# Nanobody substitutions against density-regulated protein

The target is density-regulated protein from Bilateria, possibly just one domain of it. The binder is a 118-residue nanobody (VHH).

Target sequence: FFSFIGGRGQIKQKKKTVPQKVTIAKIPRAKKKYVTRVCGLATFDIELKEAQRFFAQKFSCGASVTAEDEIIIQGDFTDDIIDVIQEKWPEVDDDSIDDLGEVKK

Starting nanobody: QVQLVESGGGLVQPGGSLRLSCVDSRSLIDINITNWYRQAPGKERELVAALDSYGNTGYADSVKGRFTISRDNAKNTVYLQMRDLKPEDTAVYYCNLERLSKKRPNPWGQGTQVTVSS

A model of the two together, with the target as the first chain:
């Protein structure tokens, strides 16, 4: 039983000043060779080194922190990774994840 | 992309046993719900068994005590062990992965035929 218009009595969540958003993309390297780029985990205060190790273990592949808020995972995991992120970090909900699809270099 | 492949079906006599396998091409069975469905000719597809990521199971009343769902994460495989098979268990059996994300379709296998006849 929930109000769909956000009426009186609804508890407001504290709003962050930085948008909380994760993007995923696959980037081609060669024929049938891709990497998966994950950006934005830091907007959820997730430690990137911890996330890097988790992805490497989960997908049994190389992963690296490549920029301030960017992880590159060797392989095409864009189909899998949305479920994996949400299971590990439930605070990263479906609406906070954008799949950008295949992006050029 | 996630793909599921069923195997292990065949022809058995009443009272016999079969073990169906559902192999996940990705590592998603340990974090999502895996369902087994069946569909007999001219009938609606029905849910037979389910296994969640915590190991909880559910079964249709018609198969309780005879069917067991289980998972081997190392092989990315979910099993349906069927015992004391009856002619009414004859159907195509499908596995399905019920995903956490709604941004992707739930994958289905192509099915494996189980026929129980004397």
């Amino acid at each position: 039983f929930f109000s769909f218009i956000g009426g009186r009595g609804q508890i407001k969540q504290k709003k962050k000043t930085v948008p909380q958003k994760v993007t995923i993309a696959k980037i081609p390297r060669a024929k049938k060779k891709y990497v998966t780029r994950v950006c934005g985990l830091a907007t959820f205060d997730i430690e990137l080194k911890e996330a890097q190790r988790f992805f490497a273990q989960k997908f049994s592949c190389g992963a690296s922190v490549t920029a301030e808020d960017e992880i590159i995972i060797q392989g095409d995991f864009t189909d899998d990774i949305i479920d994996v992120i949400q299971e590990k970090w439930p605070e990263v909900d479906d609406d906070s994840i954008d799949d950008l699809g295949e992006v050029k270099k | 992309q996630v793909q599921l492949v069923e195997s292990g079906g065949g022809l058995v006599q009443p009272g016999g046993s079969l073990r169906l396998s559902c192999v996940d091409s990705r590592s998603l069975i340990d974090i999502n719900i895996t369902n087994w469905y069946r569909q007999a000719p001219g009938k609606e597809r029905e849910l037979v068994a389910a296994l969640d990521s915590y190991g909880n199971t559910g079964y249709a009343d018609s198969v309780k005590g005879r069917f067991t769902i289980s998972r081997d994460n190392a092989k990315n495989t979910v099993y349906l062990q069927m015992r004391d098979l009856k002619p009414e268990d004859t159907a195509v059996y499908y596995c399905n992965l019920e995903r956490l994300s709604k941004k992707r379709p739930n994958p289905w296998g192509q099915g494996t035929q189980v026929t129980v006849s004397s």

The site on the target is strongly acidic. A loop carrying Asp76, Asp79 and Asp80 leads into a helix presenting Ile82, Asp83, Val84, Gln86 and Glu87, with Lys58, Asp94, Ile97 and Asp99 nearby.

All structures and binding outcomes here are predictions from modelling, not measurements. Numbering is sequential along each chain rather than by an antibody scheme. Each step modifies the best design so far, and substituted residues always belong to the binder.

## Step 1: p.Ser53Lys and p.Ser101Tyr

Ser53 in CDR2 has no steady target contact. Ser101 in CDR3 sits against target Ile82 and hydrogen-bonds to Asp94 and, through its backbone, Asp83.

Should the binder carry both substitutions, its predicted affinity falls sharply. No reliable complex emerges, so contacts cannot explain why. The larger side chains may not fit in this loop context.

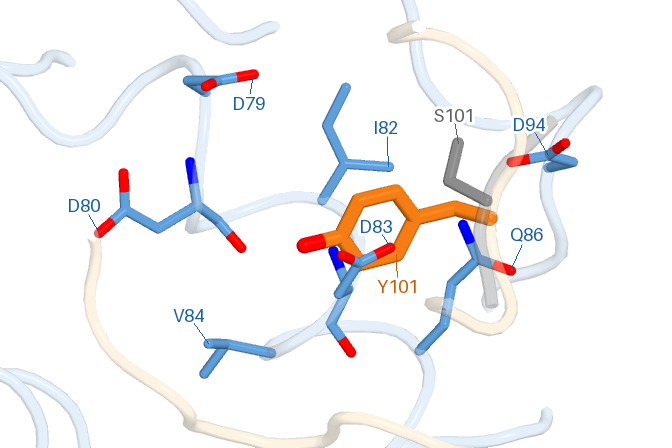
p.Ser101Tyr overlaid on the earlier pose near target Ile82, Asp83 and Asp94, with the old side chain gray, the new one orange and target residues blue. In every panel, a dashed line is a polar contact in that particular model; the text goes by what most predictions agree on, which may be fewer bonds.

## Step 2: p.Ile31Val, p.Arg99Gln, p.Leu100Phe and p.Ser101Arg

Ile31 in CDR1 rests on target Asp83, Val84 and Glu87. In CDR3, Arg99 forms salt bridges with Asp79 and Asp83, Leu100 lies against Asp83 and Glu87, and Ser101 bonds to Asp83 and Asp94.

The predicted effect on target engagement is a large reduction, with no dependable pose. Neutralizing Arg99 between acidic partners is a plausible cause, though any of the four could contribute.

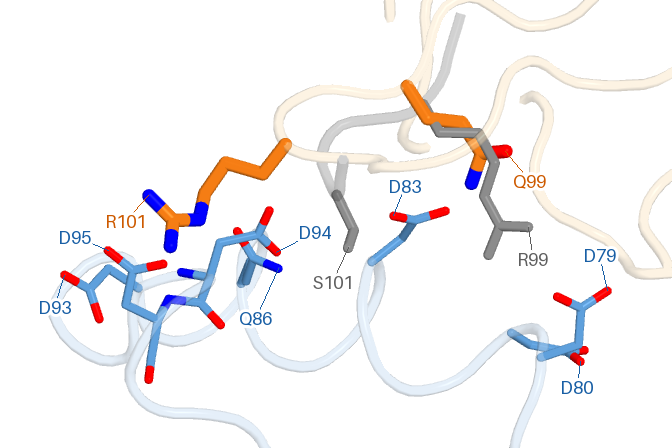
p.Ser101Arg and p.Arg99Gln overlaid on the earlier pose near target Asp79, Asp83 and Asp94.

## Step 3: p.Ser27Arg and p.Arg104Phe

The backbone of Ser27 in CDR1 hydrogen-bonds to target Lys58, while Arg104 in CDR3 pairs with target Asp79 and Asp99.

This variant's predicted affinity drops steeply, and its placement is uncertain. Arginine beside target Lys58 may be repelled, and phenylalanine cannot form salt bridges, but the effects are not separated.

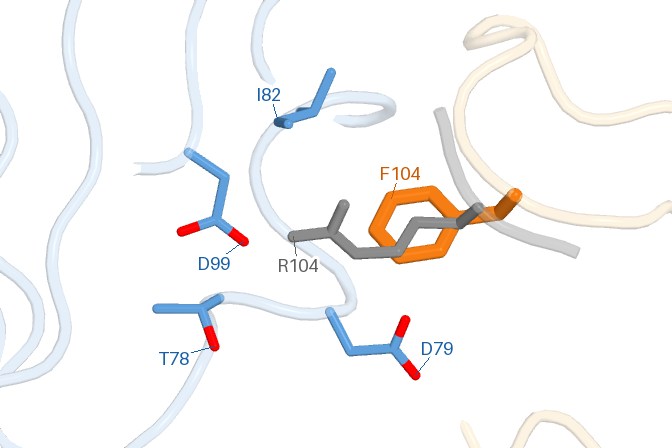
p.Arg104Phe beside target Asp79 and Asp99.

## Step 4: p.Asn32Leu and p.Leu100Arg

Asn32 in CDR1 hydrogen-bonds to target Asp83, and Leu100 contacts Asp83 and Glu87.

The predicted call for this pair is much better, and it becomes the best design so far. The pose shifts. Leu32 lies against target Asp83, while Arg100 bonds to Asp83 through its backbone and extends along Gln86 and Glu87. Binder Arg26 loses its contact with target Phe77, and binder Leu28 its packing on Asp80.

Extra positive charge probably suits this acidic helix, although Arg100 makes no salt bridge and neither substitution can be credited alone.

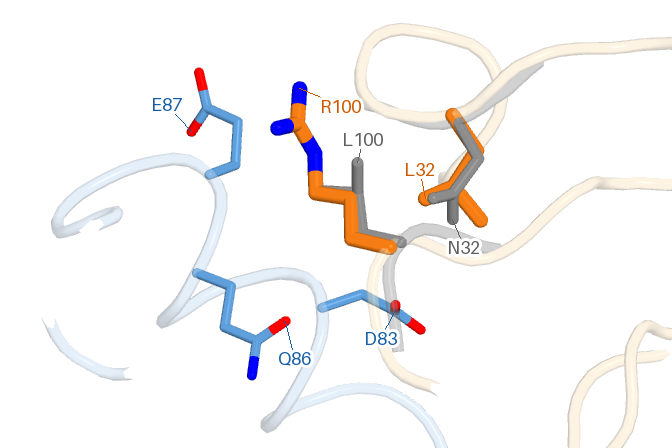
p.Leu100Arg and p.Asn32Leu beside target Asp83, Gln86 and Glu87.

## Step 5: p.Arg99Glu and p.Arg104Ser

Arg99 bridges target Asp79 and Asp83. Arg104 pairs with target Asp79 and Asp99 and now also bonds to the Thr78 backbone.

Applied to this binder, the pair yields a far looser predicted binder with no settled pose. Removing both positive charges and placing a carboxylate among aspartates probably turns attraction into repulsion.

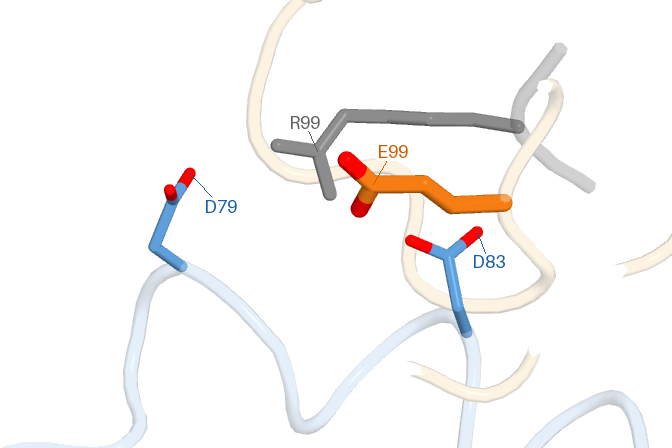
p.Arg99Glu overlaid on the earlier pose near target Asp79 and Asp83.

## Step 6: p.Arg26Tyr and p.Ile31Thr

Arg26 in CDR1 forms a salt bridge with target Asp80 and a hydrogen bond to the Asp76 backbone. Ile31 covers Asp83, Val84 and Glu87.

Predicted affinity is greatly diminished versus the best design so far. Tyr26 keeps only packing against target Asp80, and Thr31 touches Glu87 and hydrogen-bonds to Lys58. New contacts appear, including a salt bridge from binder Lys103 to target Asp98, but they apparently cannot offset the lost charge pairing and nonpolar cover over Val84.

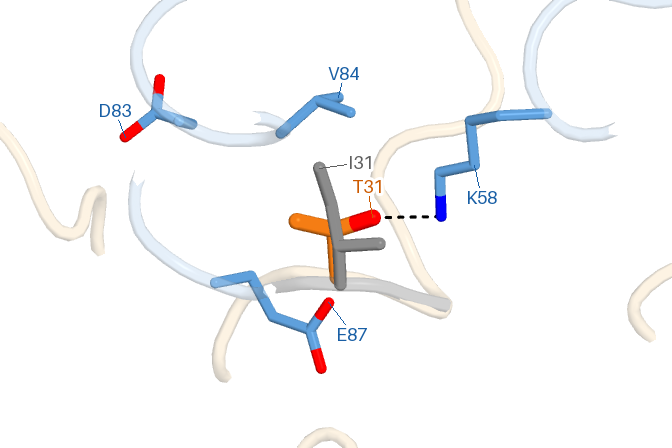
p.Ile31Thr near target Lys58, Asp83, Val84 and Glu87, with the old binder overlaid on the new pose.

## Step 7: p.Arg26Gln and p.Arg99Leu

Both arginines face the acidic loop: Arg26 pairs with target Asp80, and Arg99 with Asp79 as well as helical Asp83.

With these substitutions, affinity is expected to fall a long way, and no convincing complex forms. Neither replacement is charged, so the loss of salt bridges is a likely reason.

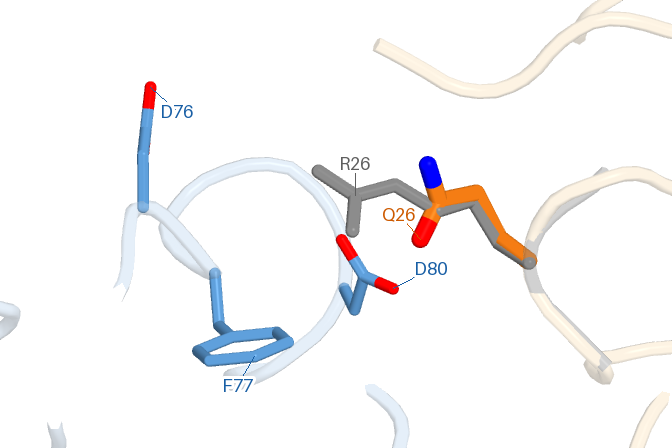
p.Arg26Gln overlaid on the earlier pose near target Asp76, Phe77 and Asp80.

## Step 8: p.Leu32Tyr and p.Arg100Lys

Leu32 touches target Asp83, while Arg100 runs along Gln86 and Glu87 and bonds through its backbone to Asp83.

Modelled engagement is reduced relative to the best design so far. Tyr32 adds hydrogen bonds to target Asp80 and Asp83, but Lys100 no longer packs against Glu87. Binder Ile31 also leaves Glu87, Arg26 loses its Asp76 bond and Asp80 packing, and Leu28 gains contact with target Lys58 and Phe59. The new bonds seem to come at the expense of neighbouring contacts.

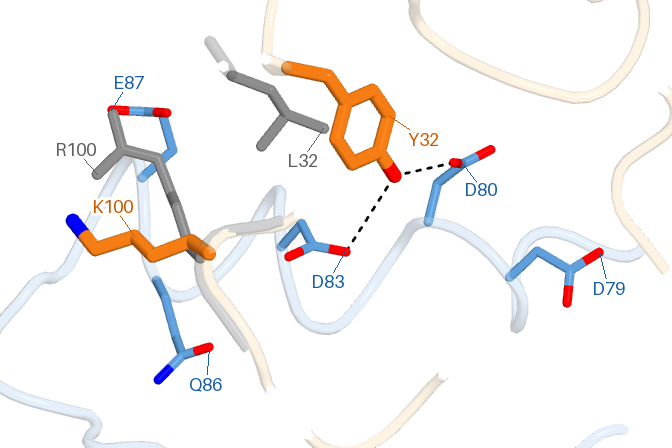
p.Arg100Lys and p.Leu32Tyr beside target Asp80, Asp83, Gln86 and Glu87.

## Step 9: p.Asp30Gln and p.Ser101Gln

Asp30 in CDR1 forms a salt bridge with target Lys58. Ser101 touches Ile82 and bonds to Asp83 and Asp94.

The variant's computed affinity decreases greatly, leaving no trustworthy pose. Glutamine at 30 gives up the charge match to this basic spot, which may matter, though the share due to position 101 is unknown.

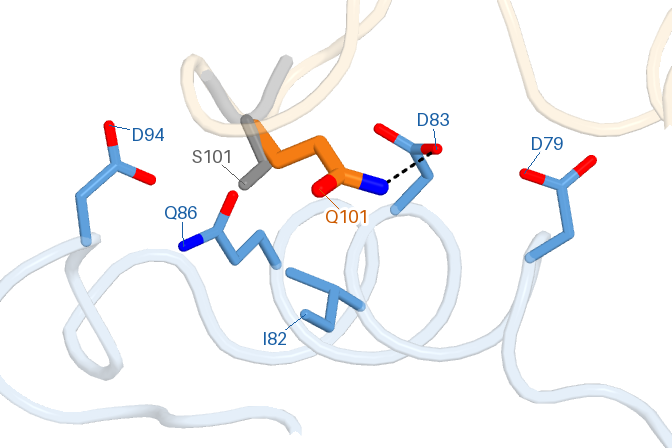
p.Ser101Gln beside target Ile82, Asp83 and Asp94.

## Step 10: p.Arg100Leu, p.Ser101Tyr, p.Lys102Pro and p.Lys103Gly

In this CDR3 stretch, Arg100 and Ser101 contact the target helix, and the Lys102 backbone bonds to target Asp94. Lys103 lies against Ile82 and Asp94 and bonds to the backbones of Asp94 and Ile97.

The predicted call is much worse, with no clear docking arrangement. Three positive charges disappear, and proline both restricts the backbone and lacks an amide hydrogen to donate. Either could unseat the loop.

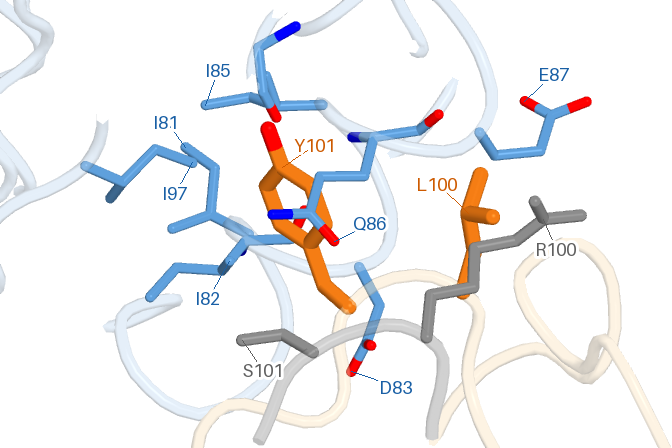
p.Ser101Tyr and p.Arg100Leu overlaid on the earlier pose near target Ile82, Gln86, Glu87 and Ile97.

## Step 11: p.Arg26Asn, p.Asp30Gln, p.Leu32Asn and p.Lys103Tyr

Arg26 and Asp30 pair with target Asp80 and Lys58, respectively. Leu32 touches Asp83, and Lys103 reaches Ile82, Asp94 and Ile97.

Together these yield a much weaker predicted binder that cannot be placed reliably. Stripping CDR1 of its salt bridges is a reasonable suspect, but is not tested alone.

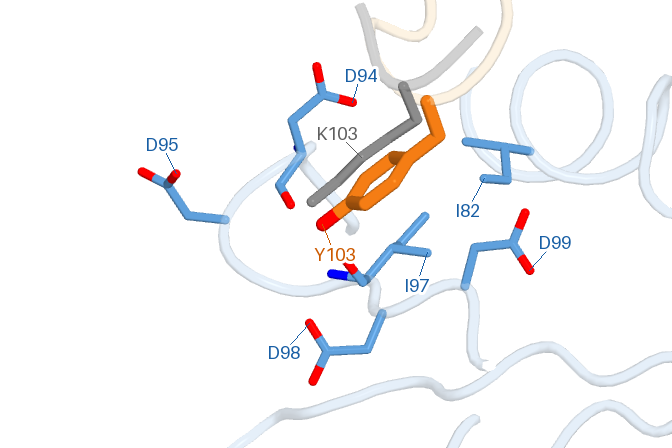
p.Lys103Tyr overlaid on the earlier pose near target Ile82, Asp94 and Ile97.

## Step 12: p.Leu32Asn and p.Arg104Lys

Leu32 rests on target Asp83, and Arg104 engages target Thr78, Asp79 and Asp99.

Predicted affinity ends up far below that of the best design so far, without a credible pose. One substitution restores a starting residue and the other conserves charge, so keeping the charge is evidently not enough. There are no contacts to show why.

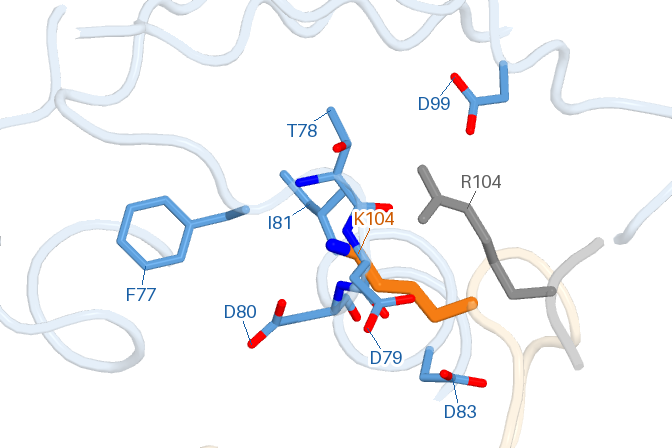
p.Arg104Lys overlaid on the earlier pose near target Thr78, Asp79 and Asp99.

## Step 13: p.Leu28Tyr, p.Leu32Asn, p.Ser101Thr and p.Arg104Leu

Leu28 in CDR1 only grazes target Asp80 and Val84, and Leu32 touches Asp83. Ser101 contacts Ile82, Asp83 and Asp94, while Arg104 pairs with target Asp79 and Asp99.

Should the binder carry all four, its predicted affinity holds about steady, and they are not carried forward. Tyr28 packs against target Phe59 and Asp80, Asn32 stays on Asp83, and Thr101 preserves serine's contacts. Leu104 retains only packing on Asp79, and binder Arg26 loses its Asp76 bond.

The salt bridges at 104 are therefore dispensable in this combination, perhaps because the aromatic packing at 28 compensates.

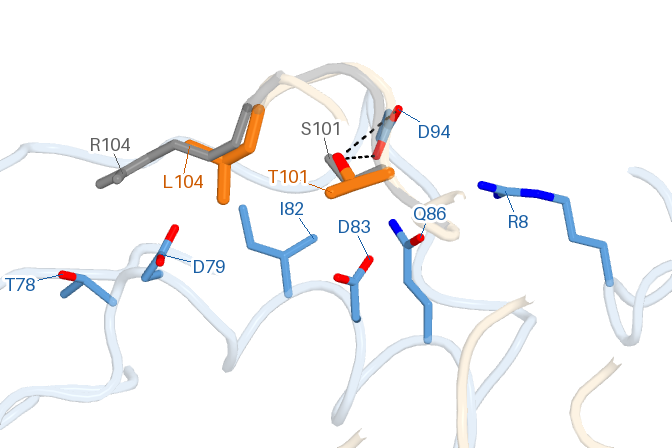
p.Ser101Thr and p.Arg104Leu near target Asp79, Ile82, Asp83 and Asp94, with the old binder overlaid on the new pose.

## Step 14: p.Arg99Ser and p.Arg104Lys

These arginines share target Asp79, with Arg99 also reaching Asp83 and Arg104 reaching target Asp99.

The modelled effect on engagement is a large loss, and the pose is unresolved. Serine lacks the length and charge to span the aspartates, although Lys104 also appears in step 12 and may share the blame.

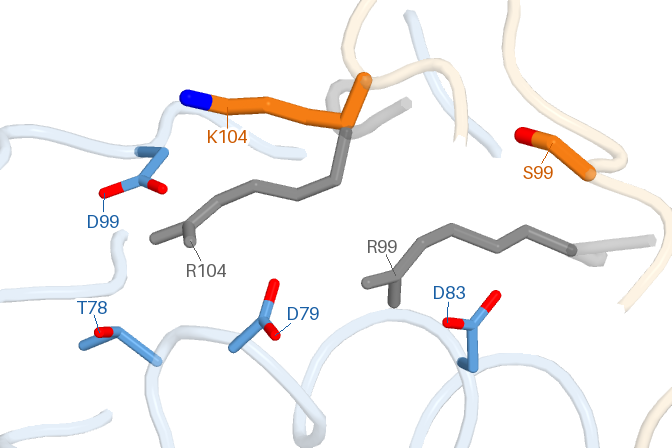
p.Arg104Lys and p.Arg99Ser overlaid on the earlier pose near target Asp79, Asp83 and Asp99.

## Step 15: p.Arg100Lys and p.Lys102Ala

Arg100 contacts target Asp83, Gln86 and Glu87. Lys102 bonds to Asp94 through its backbone.

This variant's predicted affinity decreases sharply, with no well-defined complex. Alanine could keep a backbone bond, so the cause may be reduced positive charge, or lysine covering the helix less well than arginine, as step 8 suggests.

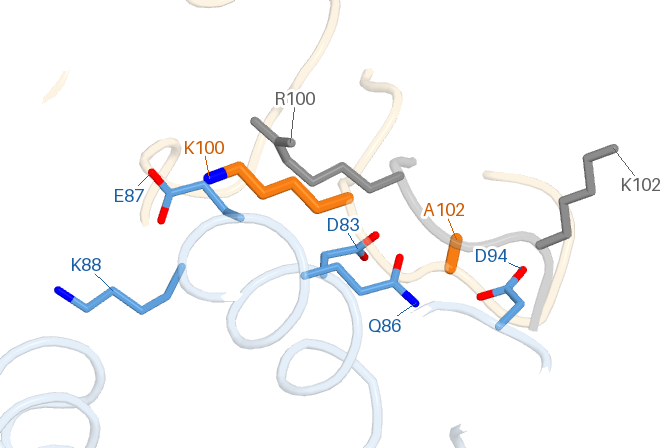
p.Arg100Lys and p.Lys102Ala overlaid on the earlier pose near target Gln86, Glu87 and Asp94.

## Step 16: p.Arg26Val, p.Leu32Ile, p.Lys103Ile and p.Arg104Gly

Arg26 pairs with target Asp80, and Leu32 touches Asp83. Lys103 contacts Ile82, Asp94 and Ile97, and Arg104 pairs with target Asp79 and Asp99.

The computed call is far worse, and the model finds no firm placement. Losing three positive charges together probably weakens attraction to the acidic surface.

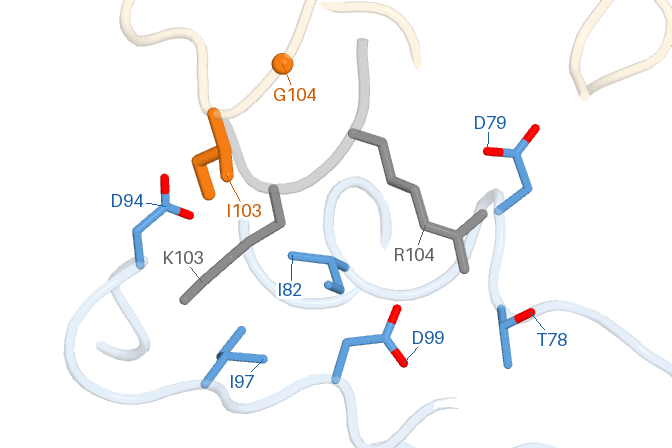
p.Lys103Ile and p.Arg104Gly overlaid on the earlier pose near target Asp79, Asp94, Ile97 and Asp99.

## Step 17: p.Ile33Pro, p.Ser53Lys, p.Ser101Tyr and p.Lys103Gly

Neither Ile33 in CDR1 nor Ser53 has a steady target contact. Ser101 and Lys103 both contact target Ile82 and Asp94, with Ser101 also bonding to Asp83 and Lys103 to Ile97.

Applied to this binder, the set yields a tighter predicted binder and is kept. Lys53 forms a salt bridge with target Glu87. Tyr101 lies against Ile82, Asp94 and Ile97 and bonds through its backbone to Gln86. Gly103 only brushes Asp94, and Pro33 has no steady contact. Binder Arg100 trades its Asp83 and Glu87 contacts for a bond to the target Pro90 backbone.

Glycine may free room for the tyrosine ring, which would fit step 1, where Lys53 and Tyr101 fare poorly with Lys103 present. Yet Tyr101 and Gly103 also occur in step 10, so the benefit seems to depend on the surrounding residues.

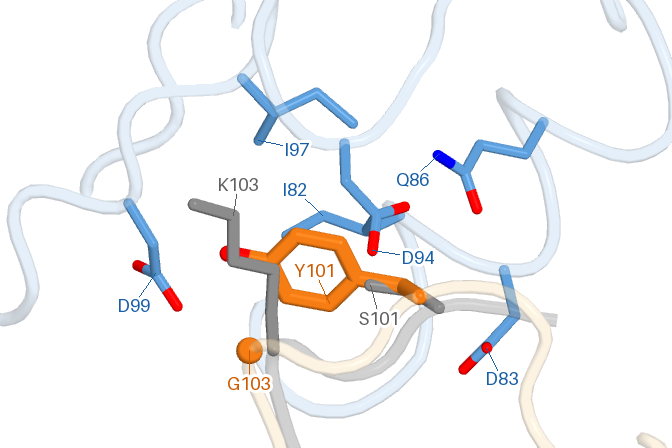
p.Ser101Tyr and p.Lys103Gly beside target Ile82, Gln86, Asp94 and Ile97.

## The resulting design

The overall best combines p.Asn32Leu and p.Leu100Arg from step 4 with p.Ile33Pro, p.Ser53Lys, p.Ser101Tyr and p.Lys103Gly from step 17. It is predicted to bind far better than the start, with a confidently modelled interface.

Final nanobody: QVQLVESGGGLVQPGGSLRLSCVDSRSLIDILPTNWYRQAPGKERELVAALDKYGNTGYADSVKGRFTISRDNAKNTVYLQMRDLKPEDTAVYYCNLERRYKGRPNPWGQGTQVTVSS

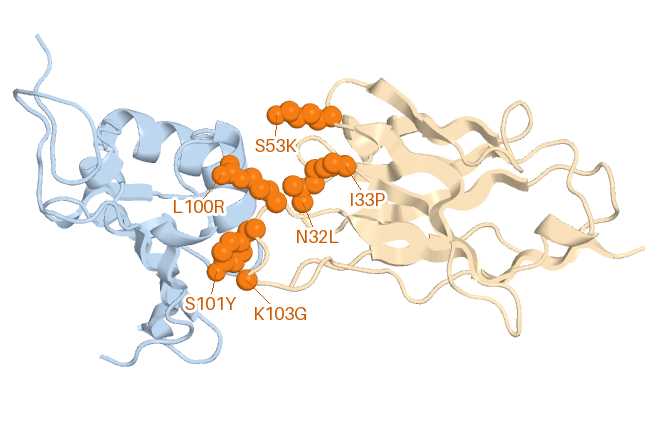
The whole final complex, with the target pale blue, the binder pale orange and side chains that differ from the start as orange spheres.

## What this target wants from a binder

The predictions favor positive side chains facing the acidic loop and helix. Keep binder Arg99 between target Asp79 and Asp83, and Arg26 beside Asp76 and Asp80. Every variant replacing either is predicted to bind far worse, though always alongside other substitutions. Target Lys58 calls for the opposite charge, supplied by binder Asp30.

Along the helix, the models favor nonpolar Ile31 and Leu32, Arg100 against target Gln86, and Lys53 paired with Glu87. At binder position 101, either a small hydroxyl side chain fits or, in the final combination with Gly103, a tyrosine spanning target Ile82 and Ile97. Lys102 holds target Asp94 through its backbone. Arg104 ties target Asp79 to Asp99, although leucine is tolerated there in one combination.

The predictions argue against an acidic residue at binder position 99, removing several positive charges at once, and assuming lysine can stand in for arginine at 100 or 104. They also favor judging a bulky residue together with its neighbours, since the same tyrosine appears in both the best design and some poor ones.